Designing a minibinder against a helix-turn-helix transcriptional regulator

Target sequence: MFNGDLVNRLLKEQKKTVGEMVAFVFGQSSHISTSYFKGRTYIDSRYLERLSEYFEVPIEDFFLSNEEYDDKKLENTNVHHISNSTVNINSSPDVLMGVINNQKAMLDQQAEQIKWLRDQVQLLTKNIVQQ

Starting binder: SNELKRDARVYAELIKIFAKIPKHVQRILESTDPAQHARDMKALRALLKALQDIAKSVPKDSEQYRQAKEKATILKGMIKELEIILAN

Predicted complex (target, then binder):
């Protein structure tokens, strides 16, 4: 379900005004306040894409629970912000290709860490089974 | 283009899922608290389901499919091994 609370959190985190966001997403004549989003579980798909464009986050972020969002935010801090994990997807095709190539390199690096952990887990299991 | 935007979104989700795996595994191996073990095992199973769902959502000849399937196989095996460790 859509999590309208994340809209208000993104406004605060990115230091954006509700008026500027509403003008971009809903149009300049709209009189929508932060209370519109509080606890809201539905939004028209037209506005969802524009929210994603405005905040520069993936559409799926708006469907995270508050706890899932907090976990994602903590992990993004641990991965380092400049690693392109939060890059604006509305960028030009050349920028998007650069982002994708960096994402593939990051996935390869993460795969090596995960394989190392798998080897550690397998070693511990061998010790148990052999006893 | 819309295809590039979709590809970047899928890769971003894979990166986020993979970033979460080491934390949960390491905490299981380091902690003696059964309640913490249960929470971390639940999280790993949810991450496995997320990888499997991504694999279902992308073309089978795509790099995203290969990445999701490969990592799901590794994670599934680790979950099985961790279950053995925690049972003993």
């Amino acid at each position: 379900m859509f999590n309208g609370d994340l809209v208000n959190r993104l406004l605060k985190e990115q230091k954006k005004t509700v008026g500027e966001m509403v003008a971009f997403v809903f149009g300049q004549s709209s009189h929508i306040s932060t209370s519109y989003f509080k606890g809201r579980t539905y939004i028209d798909s037209r506005y969802l894409e524009r929210l994603s464009e405005y905040f520069e986050v993936p559409i799926e972020d708006f469907f995270l629970s508050n706890e899932e969002y907090d976990d994602k935010k903590l992990e993004n801090t641990n991965v380092h912000h400049i690693s392109n994990s939060t890059v604006n997807i509305n960028s030009s095709p050349d920028v998007l290709m650069g982002v994708i190539n960096n994402q593939k390199a990051m996935l390869d690096q993460q795969a090596e860490q995960i394989k190392w952990l798998r080897d550690q887990v397998q070693l511990l299991t061998k010790n148990i089974v052999q006893q | 283009s819309n295809e590039l935007k979709r590809d970047a979104r899928v890769y971003a989700e894979l990166i986020k899922i993979f970033a979460k795996i080491p934390k949960h595994v390491q905490r299981i191996l380091e902690s003696t608290d059964p309640a913490q073990h249960a929470r971390d095992m639940k999280a790993l199973r949810a991450l496995l389901k997320a990888l499997q769902d991504i694999a279902k959502s992308v073309p089978k000849d795509s790099e995203q499919y290969r990445q999701a399937k490969e990592k799901a196989t590794i994670l599934k095996g680790m979950i099985k091994e961790l279950e053995i460790i925690l049972a003993n």

All structures and effects on binding described here are computed, not measured.

Round 1. The predicted effect of Y11P on binding is strongly unfavorable. Tyr11, in the binder's first helix, lies against target Ile100, Gln103, Lys104 and Leu107, whereas the proline variant cannot be placed on the target with confidence. Proline removes a broad aromatic surface and cannot donate a helical hydrogen bond, so both packing and helix probably suffer.

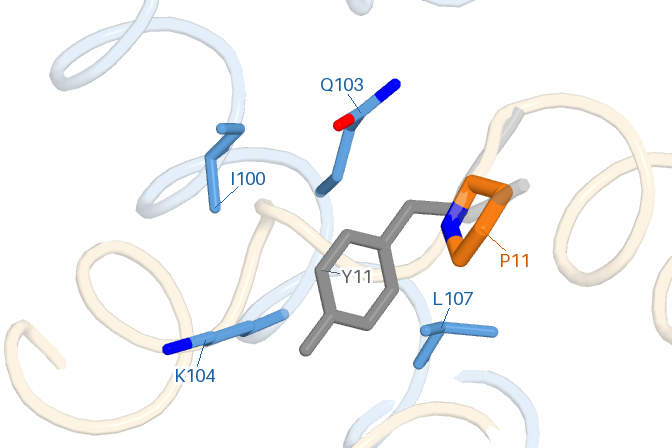
Y11P, overlaid on the earlier pose, near target Ile100, Gln103, Lys104 and Leu107 (old side chain gray, new orange, target blue). Only one of the repeated predictions is pictured each time, with dashes for its possible hydrogen bonds; the discussion ignores those that don't recur across predictions.

Round 2. Swap in I15K/M78I and the binder is predicted to end up much weaker. In the first helix, Lys15 keeps isoleucine's contacts with target Met106, Leu107 and Gln110 but loses Gln103. In the third, Ile78 keeps target Arg118 but loses Leu117. A charge beside nonpolar residues and a shorter reach are both plausible costs.

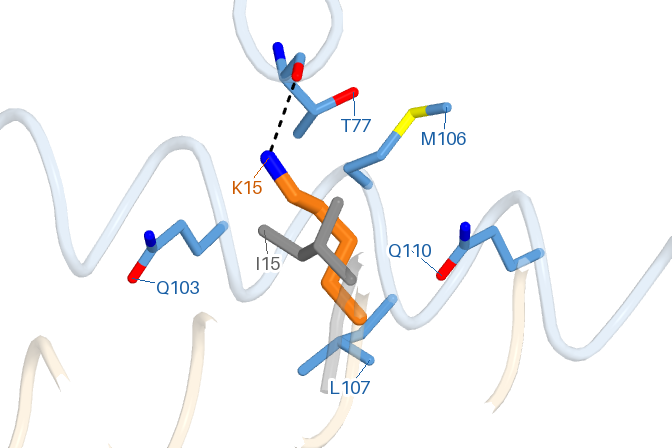
I15K near target Gln103, Met106, Leu107 and Gln110.

Round 3. With L82K, modelled binding drops sharply. Lysine at this third-helix position still touches target Val121, as leucine did, so no lost contact explains the drop. A charged group probably suits this nonpolar spot poorly.

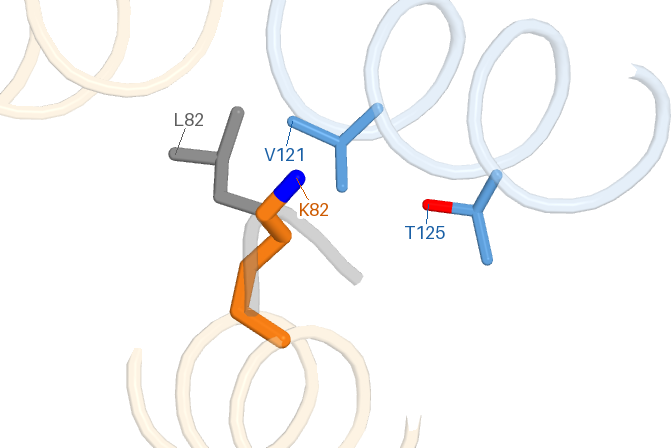
L82K near target Val121 and Thr125.

Round 4. E70L is predicted to reduce affinity. Glu70, in the third helix, grazes target Lys115, while leucine finds no lasting partner, and binder Ile74 also loses Lys115. Even a loosely placed acid may help by offsetting the lysine's charge.

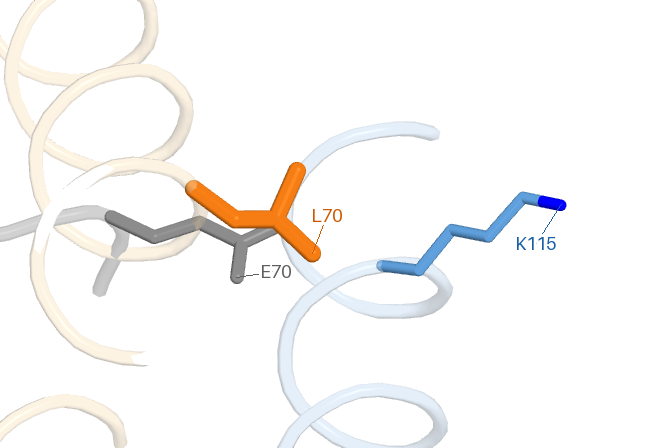
E70L near target Lys115.

Round 5. The computed effect of L4A is unfavorable. Leu4, early in the first helix, fills a nonpolar patch of target Pro93, Leu96, Met97 and Ile100. Alanine reaches only Leu96, presumably leaving much of the patch uncovered.

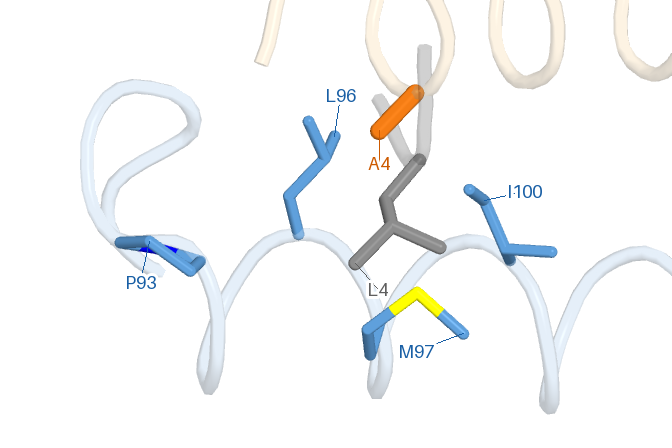
L4A near target Pro93, Leu96, Met97 and Ile100.

Round 6. Swap in A8L/E81S and the expected result is a weaker binder. Leu8, in the first helix, adds target Val99 to alanine's contacts with Ile100 and Gln103. In the third helix, Glu81 rests on target Val121, Gln122 and Thr125 and hydrogen-bonds to the threonine, while serine only brushes them. That loss may outweigh any gain, but leucine is not tested alone.

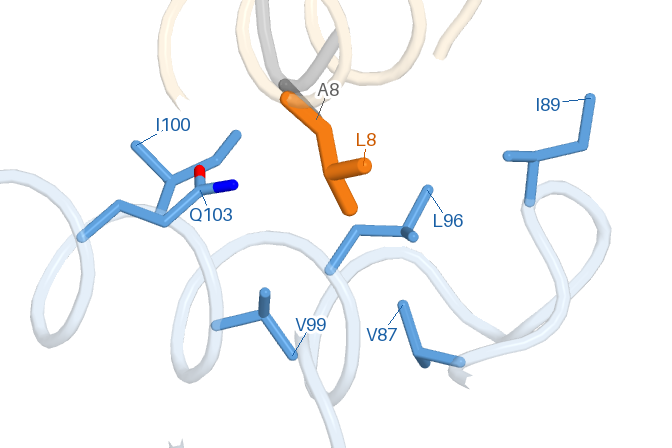
A8L near target Leu96, Val99, Ile100 and Gln103.

Round 7. With L14V, binding falls in the prediction. Both side chains meet target Leu107 from the first helix, though binder Ile74 loses target Lys115. The shorter, β-branched valine may fill the space less well and is less suited to a helix.

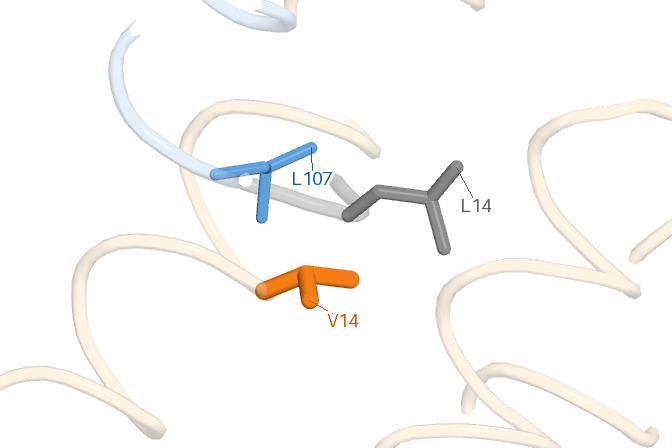
L14V near target Leu107.

Round 8. I85D is modelled as affinity-reducing. Ile85, late in the third helix, sits against target Leu124 and Ile128. Aspartate retains both and adds hydrogen bonds to target Thr125, including its backbone. These apparently do not repay the cost of putting a charge among nonpolar side chains.

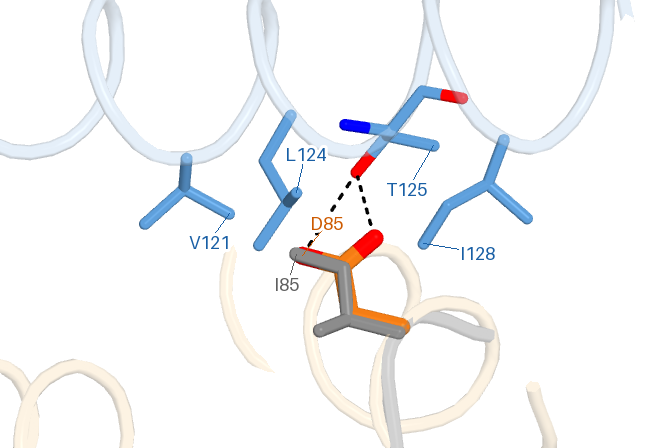
I85D near target Leu124, Thr125 and Ile128, with the old binder overlaid on the new pose.

Round 9. The predicted effect of L14F is strongly unfavorable. Phenylalanine still meets target Leu107, but binder Gln67 no longer does. Since smaller and larger nonpolar residues both fare worse, position 14 seems to need leucine's particular shape.

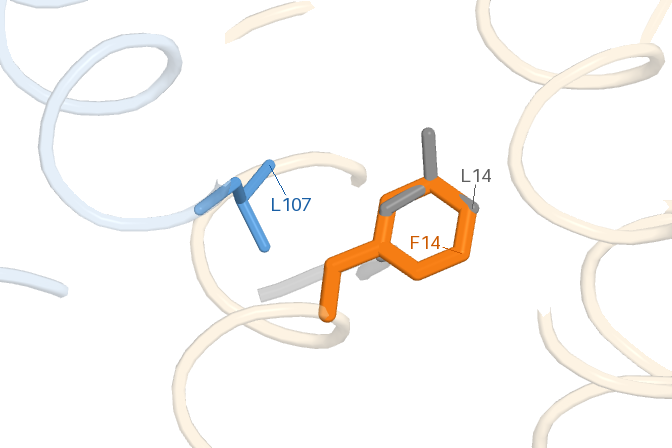
L14F near target Leu107.

Round 10. Swap in A12G/L14E and a weaker binder is predicted. In the first helix, residue 12 still only skims target Gln103 and residue 14 still meets target Leu107, so these contacts explain little. Glycine may loosen the helix, and glutamate is a poor chemical match for leucine.

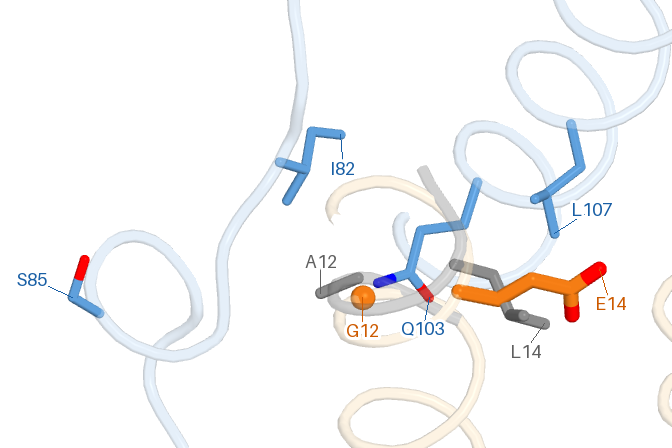
A12G/L14E near target Gln103 and Leu107.

Round 11. With A8V, modelled binding rises. Valine keeps alanine's contact with target Ile100 and the backbone hydrogen bond with Gln103, and also reaches target Ile89 and Val99. A little more nonpolar bulk appears to fill spare room. This variant replaces the starting binder as the best design so far.

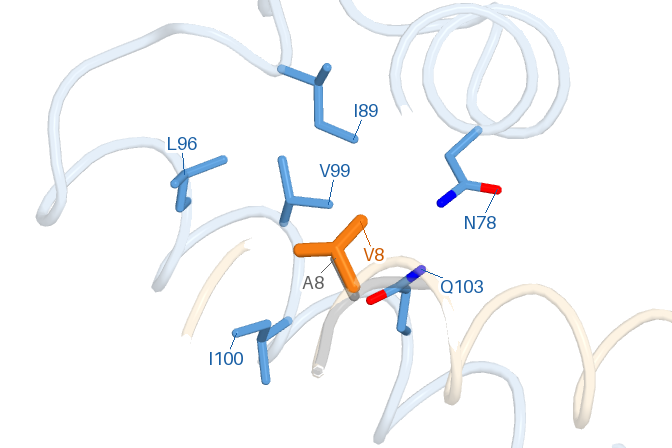
A8V near target Ile89, Val99, Ile100 and Gln103, with the old binder overlaid on the new pose.

Round 12. I15H is expected to reduce affinity. Histidine keeps target Met106 and the backbone hydrogen bond with Gln110 but gives up Gln103 and Leu107. A flat, polar ring probably fits this stretch less well than isoleucine.

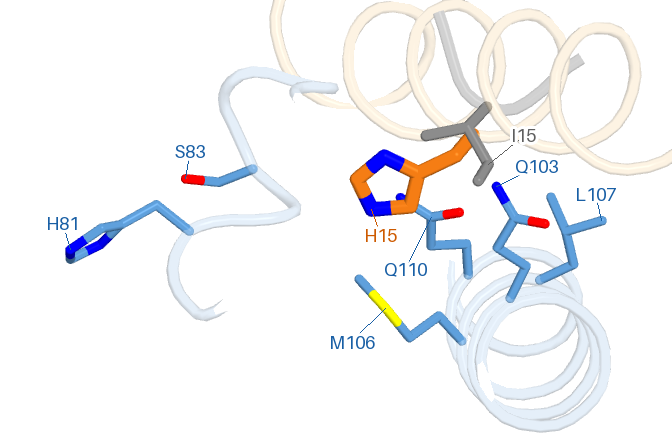
I15H near target Gln103, Met106, Leu107 and Gln110.

Round 13. The computed effect of S1F/I15N is strongly unfavorable. At the binder's N-terminus, phenylalanine settles on target Pro93 and Leu96, which serine hardly reached. Asn15 keeps target Leu107 and hydrogen-bonds to the backbone of Gln103, but loses Met106 and Gln110. Round 12 makes the loss of Ile15 the likelier cause, though the edits are not separated.

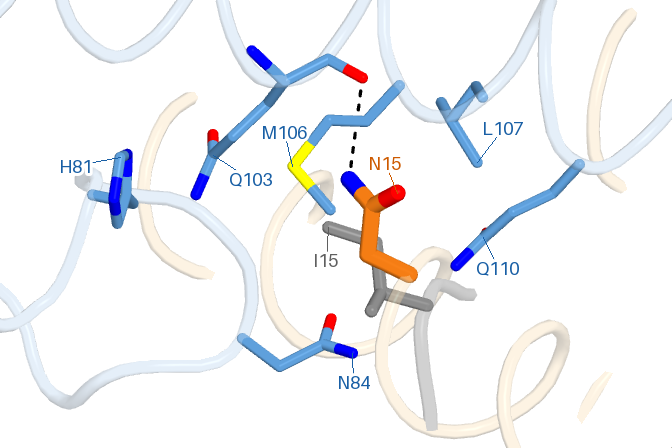
I15N near target Gln103, Met106, Leu107 and Gln110.

Round 14. Swap in I74W and the binder is predicted to weaken. Ile74, in the third helix, lies against target Lys115 and Arg118, while tryptophan trades Arg118 for Ile114. Binder Glu70 loses the salt bridge it makes with Lys115 in the best design so far, and binder Glu81 loses its hydrogen bond to target Thr125. The large ring may displace its neighbors.

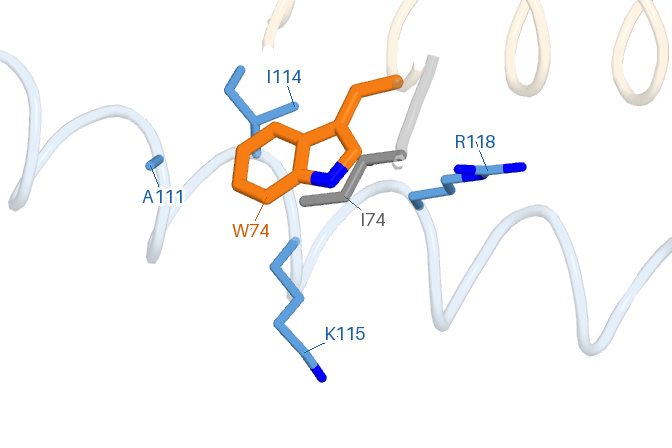
I74W near target Ile114, Lys115 and Arg118.

Round 15. With P22F/I85A, computed binding drops. In the first helix, residue 22 moves from target Ile114 to Gln113 and Leu117. Ala85 keeps target Leu124 and picks up Thr125 but no longer reaches Ile128. Binder Ile21 and Ile84 also lose contacts, so either edit could be disturbing the fit.

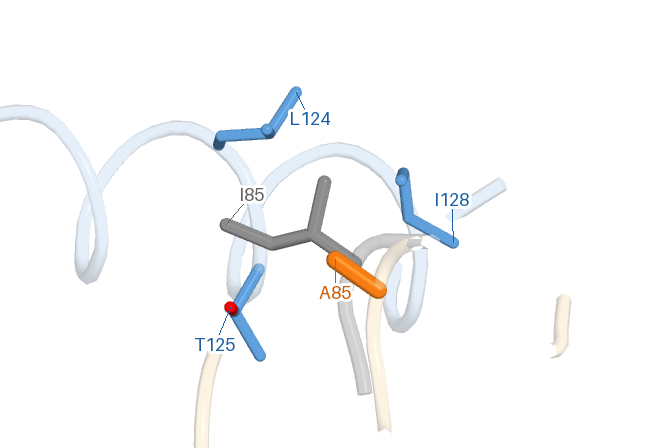
I85A near target Leu124, Thr125 and Ile128, with the old binder overlaid on the new pose.

Round 16. F18V/K71A is predicted to be roughly affinity-neutral. In the first helix, valine keeps phenylalanine's contacts with target Leu107, Gln110 and Ile114. In the third, Ala71 largely gives up lysine's contacts with target Ala111 and Ile114, but binder Ile74 now reaches Ile114, perhaps compensating. Neither edit is carried forward.

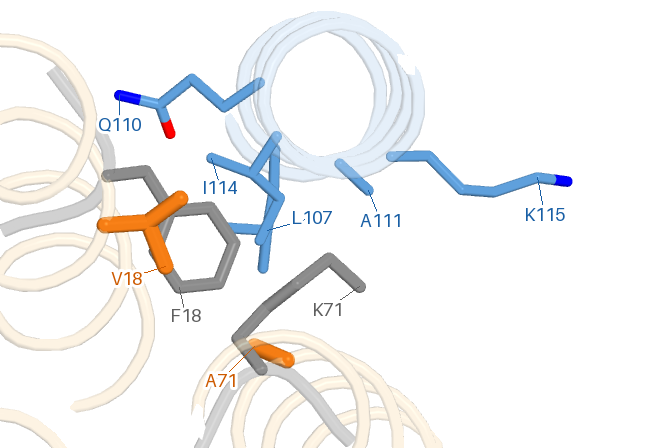
F18V/K71A near target Leu107, Gln110, Ala111 and Ile114.

Round 17. The predicted effect of F18Y/Q67R is favorable. Tyr18 has the same partners as phenylalanine. Gln67, in the third helix, only grazes target Leu107 and Asp108, whereas arginine lies along Lys104 and Leu107 and forms a salt bridge with Asp108. Binder Glu63 also pairs with target Lys104. The new charge pairs are a plausible explanation, although neither edit is tested alone. Both join A8V in the best design so far.

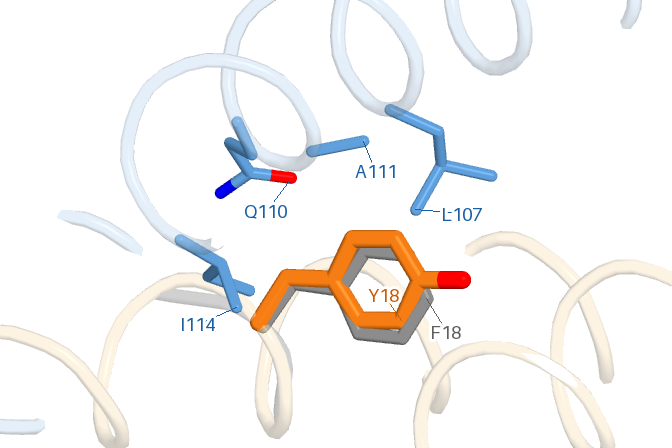
F18Y near target Leu107, Gln110, Ala111 and Ile114, with the old binder overlaid on the new pose.

Round 18. Swap in Q26F and the binder is expected to bind about as well as the best design so far. Phenylalanine, in the first helix, keeps glutamine's contact with target Leu117 and adds Trp116. The contacts do not show why this brings no clear benefit, and Gln26 stays.

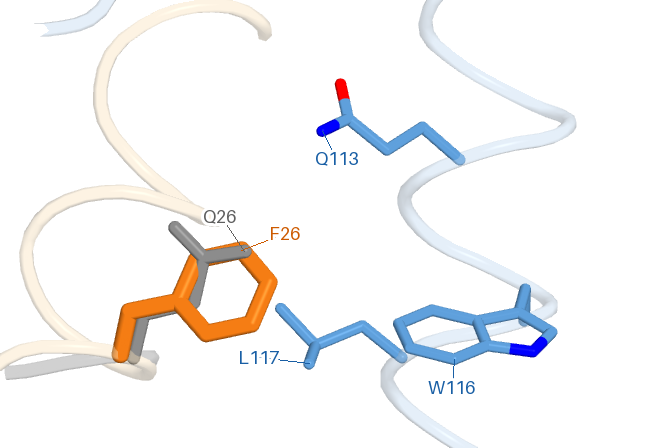
Q26F near target Gln113, Trp116 and Leu117.

Round 19. With V8E/Y18V, modelled binding drops sharply. Val8 sits against target Val99 and Ile100, and Tyr18 against Leu107, Gln110 and Ile114, but the variant has no reliable bound arrangement. Valine at 18 was tolerated in round 16, in a different background, so a charge at the nonpolar site of residue 8 is the likelier cause.

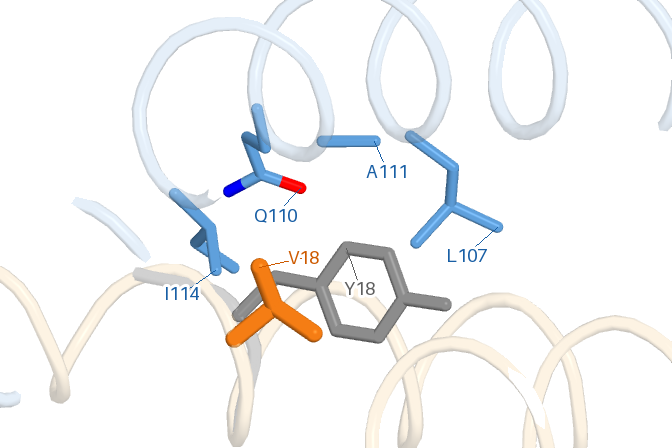
Y18V, overlaid on the earlier pose, near target Leu107, Gln110, Ala111 and Ile114.

The best design overall comes from round 17 and carries A8V/F18Y/Q67R. It is predicted to bind better than the starting binder, with a confidently modelled interface.

Final binder: SNELKRDVRVYAELIKIYAKIPKHVQRILESTDPAQHARDMKALRALLKALQDIAKSVPKDSEQYRRAKEKATILKGMIKELEIILAN

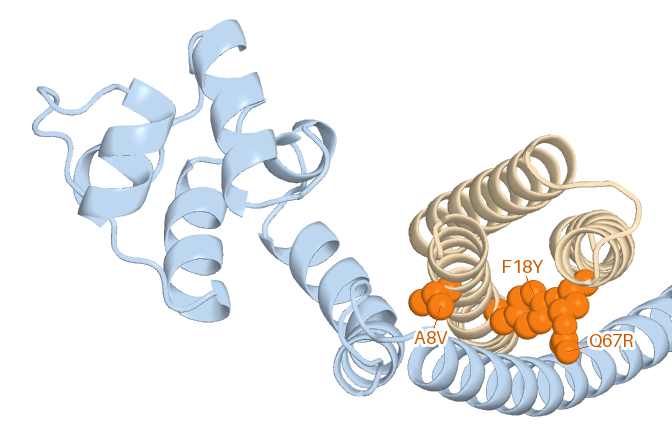
The final complex, with the target pale blue, the binder pale orange and the changed side chains as orange spheres.

Against this target, the predictions favor a binder whose first and third helices cover the helical surface from target Pro93 to Ile128 with well-sized nonpolar side chains. In the first helix, that means Leu4 on target Pro93, Leu96 and Met97, Val8 on Val99 and Ile100, and Tyr11, Leu14 and Ile15 around Leu107. Position 18 appears more tolerant. In the third helix, it means Ile74 by target Lys115 and Arg118, Leu82 on Val121, and Ile85 on Leu124 and Ile128.

Charged residues are favored opposite complementary target charges: Glu63 with Lys104, Arg67 with Asp108, and Glu70 with Lys115. A long side chain such as Glu81 may also help near target Thr125. The predictions argue against proline at binder position 11, trimming Leu4, resizing Leu14, a bulky ring at 74, and polar or charged groups at 15, 82, 85 and probably 8, even where they offer a new hydrogen bond.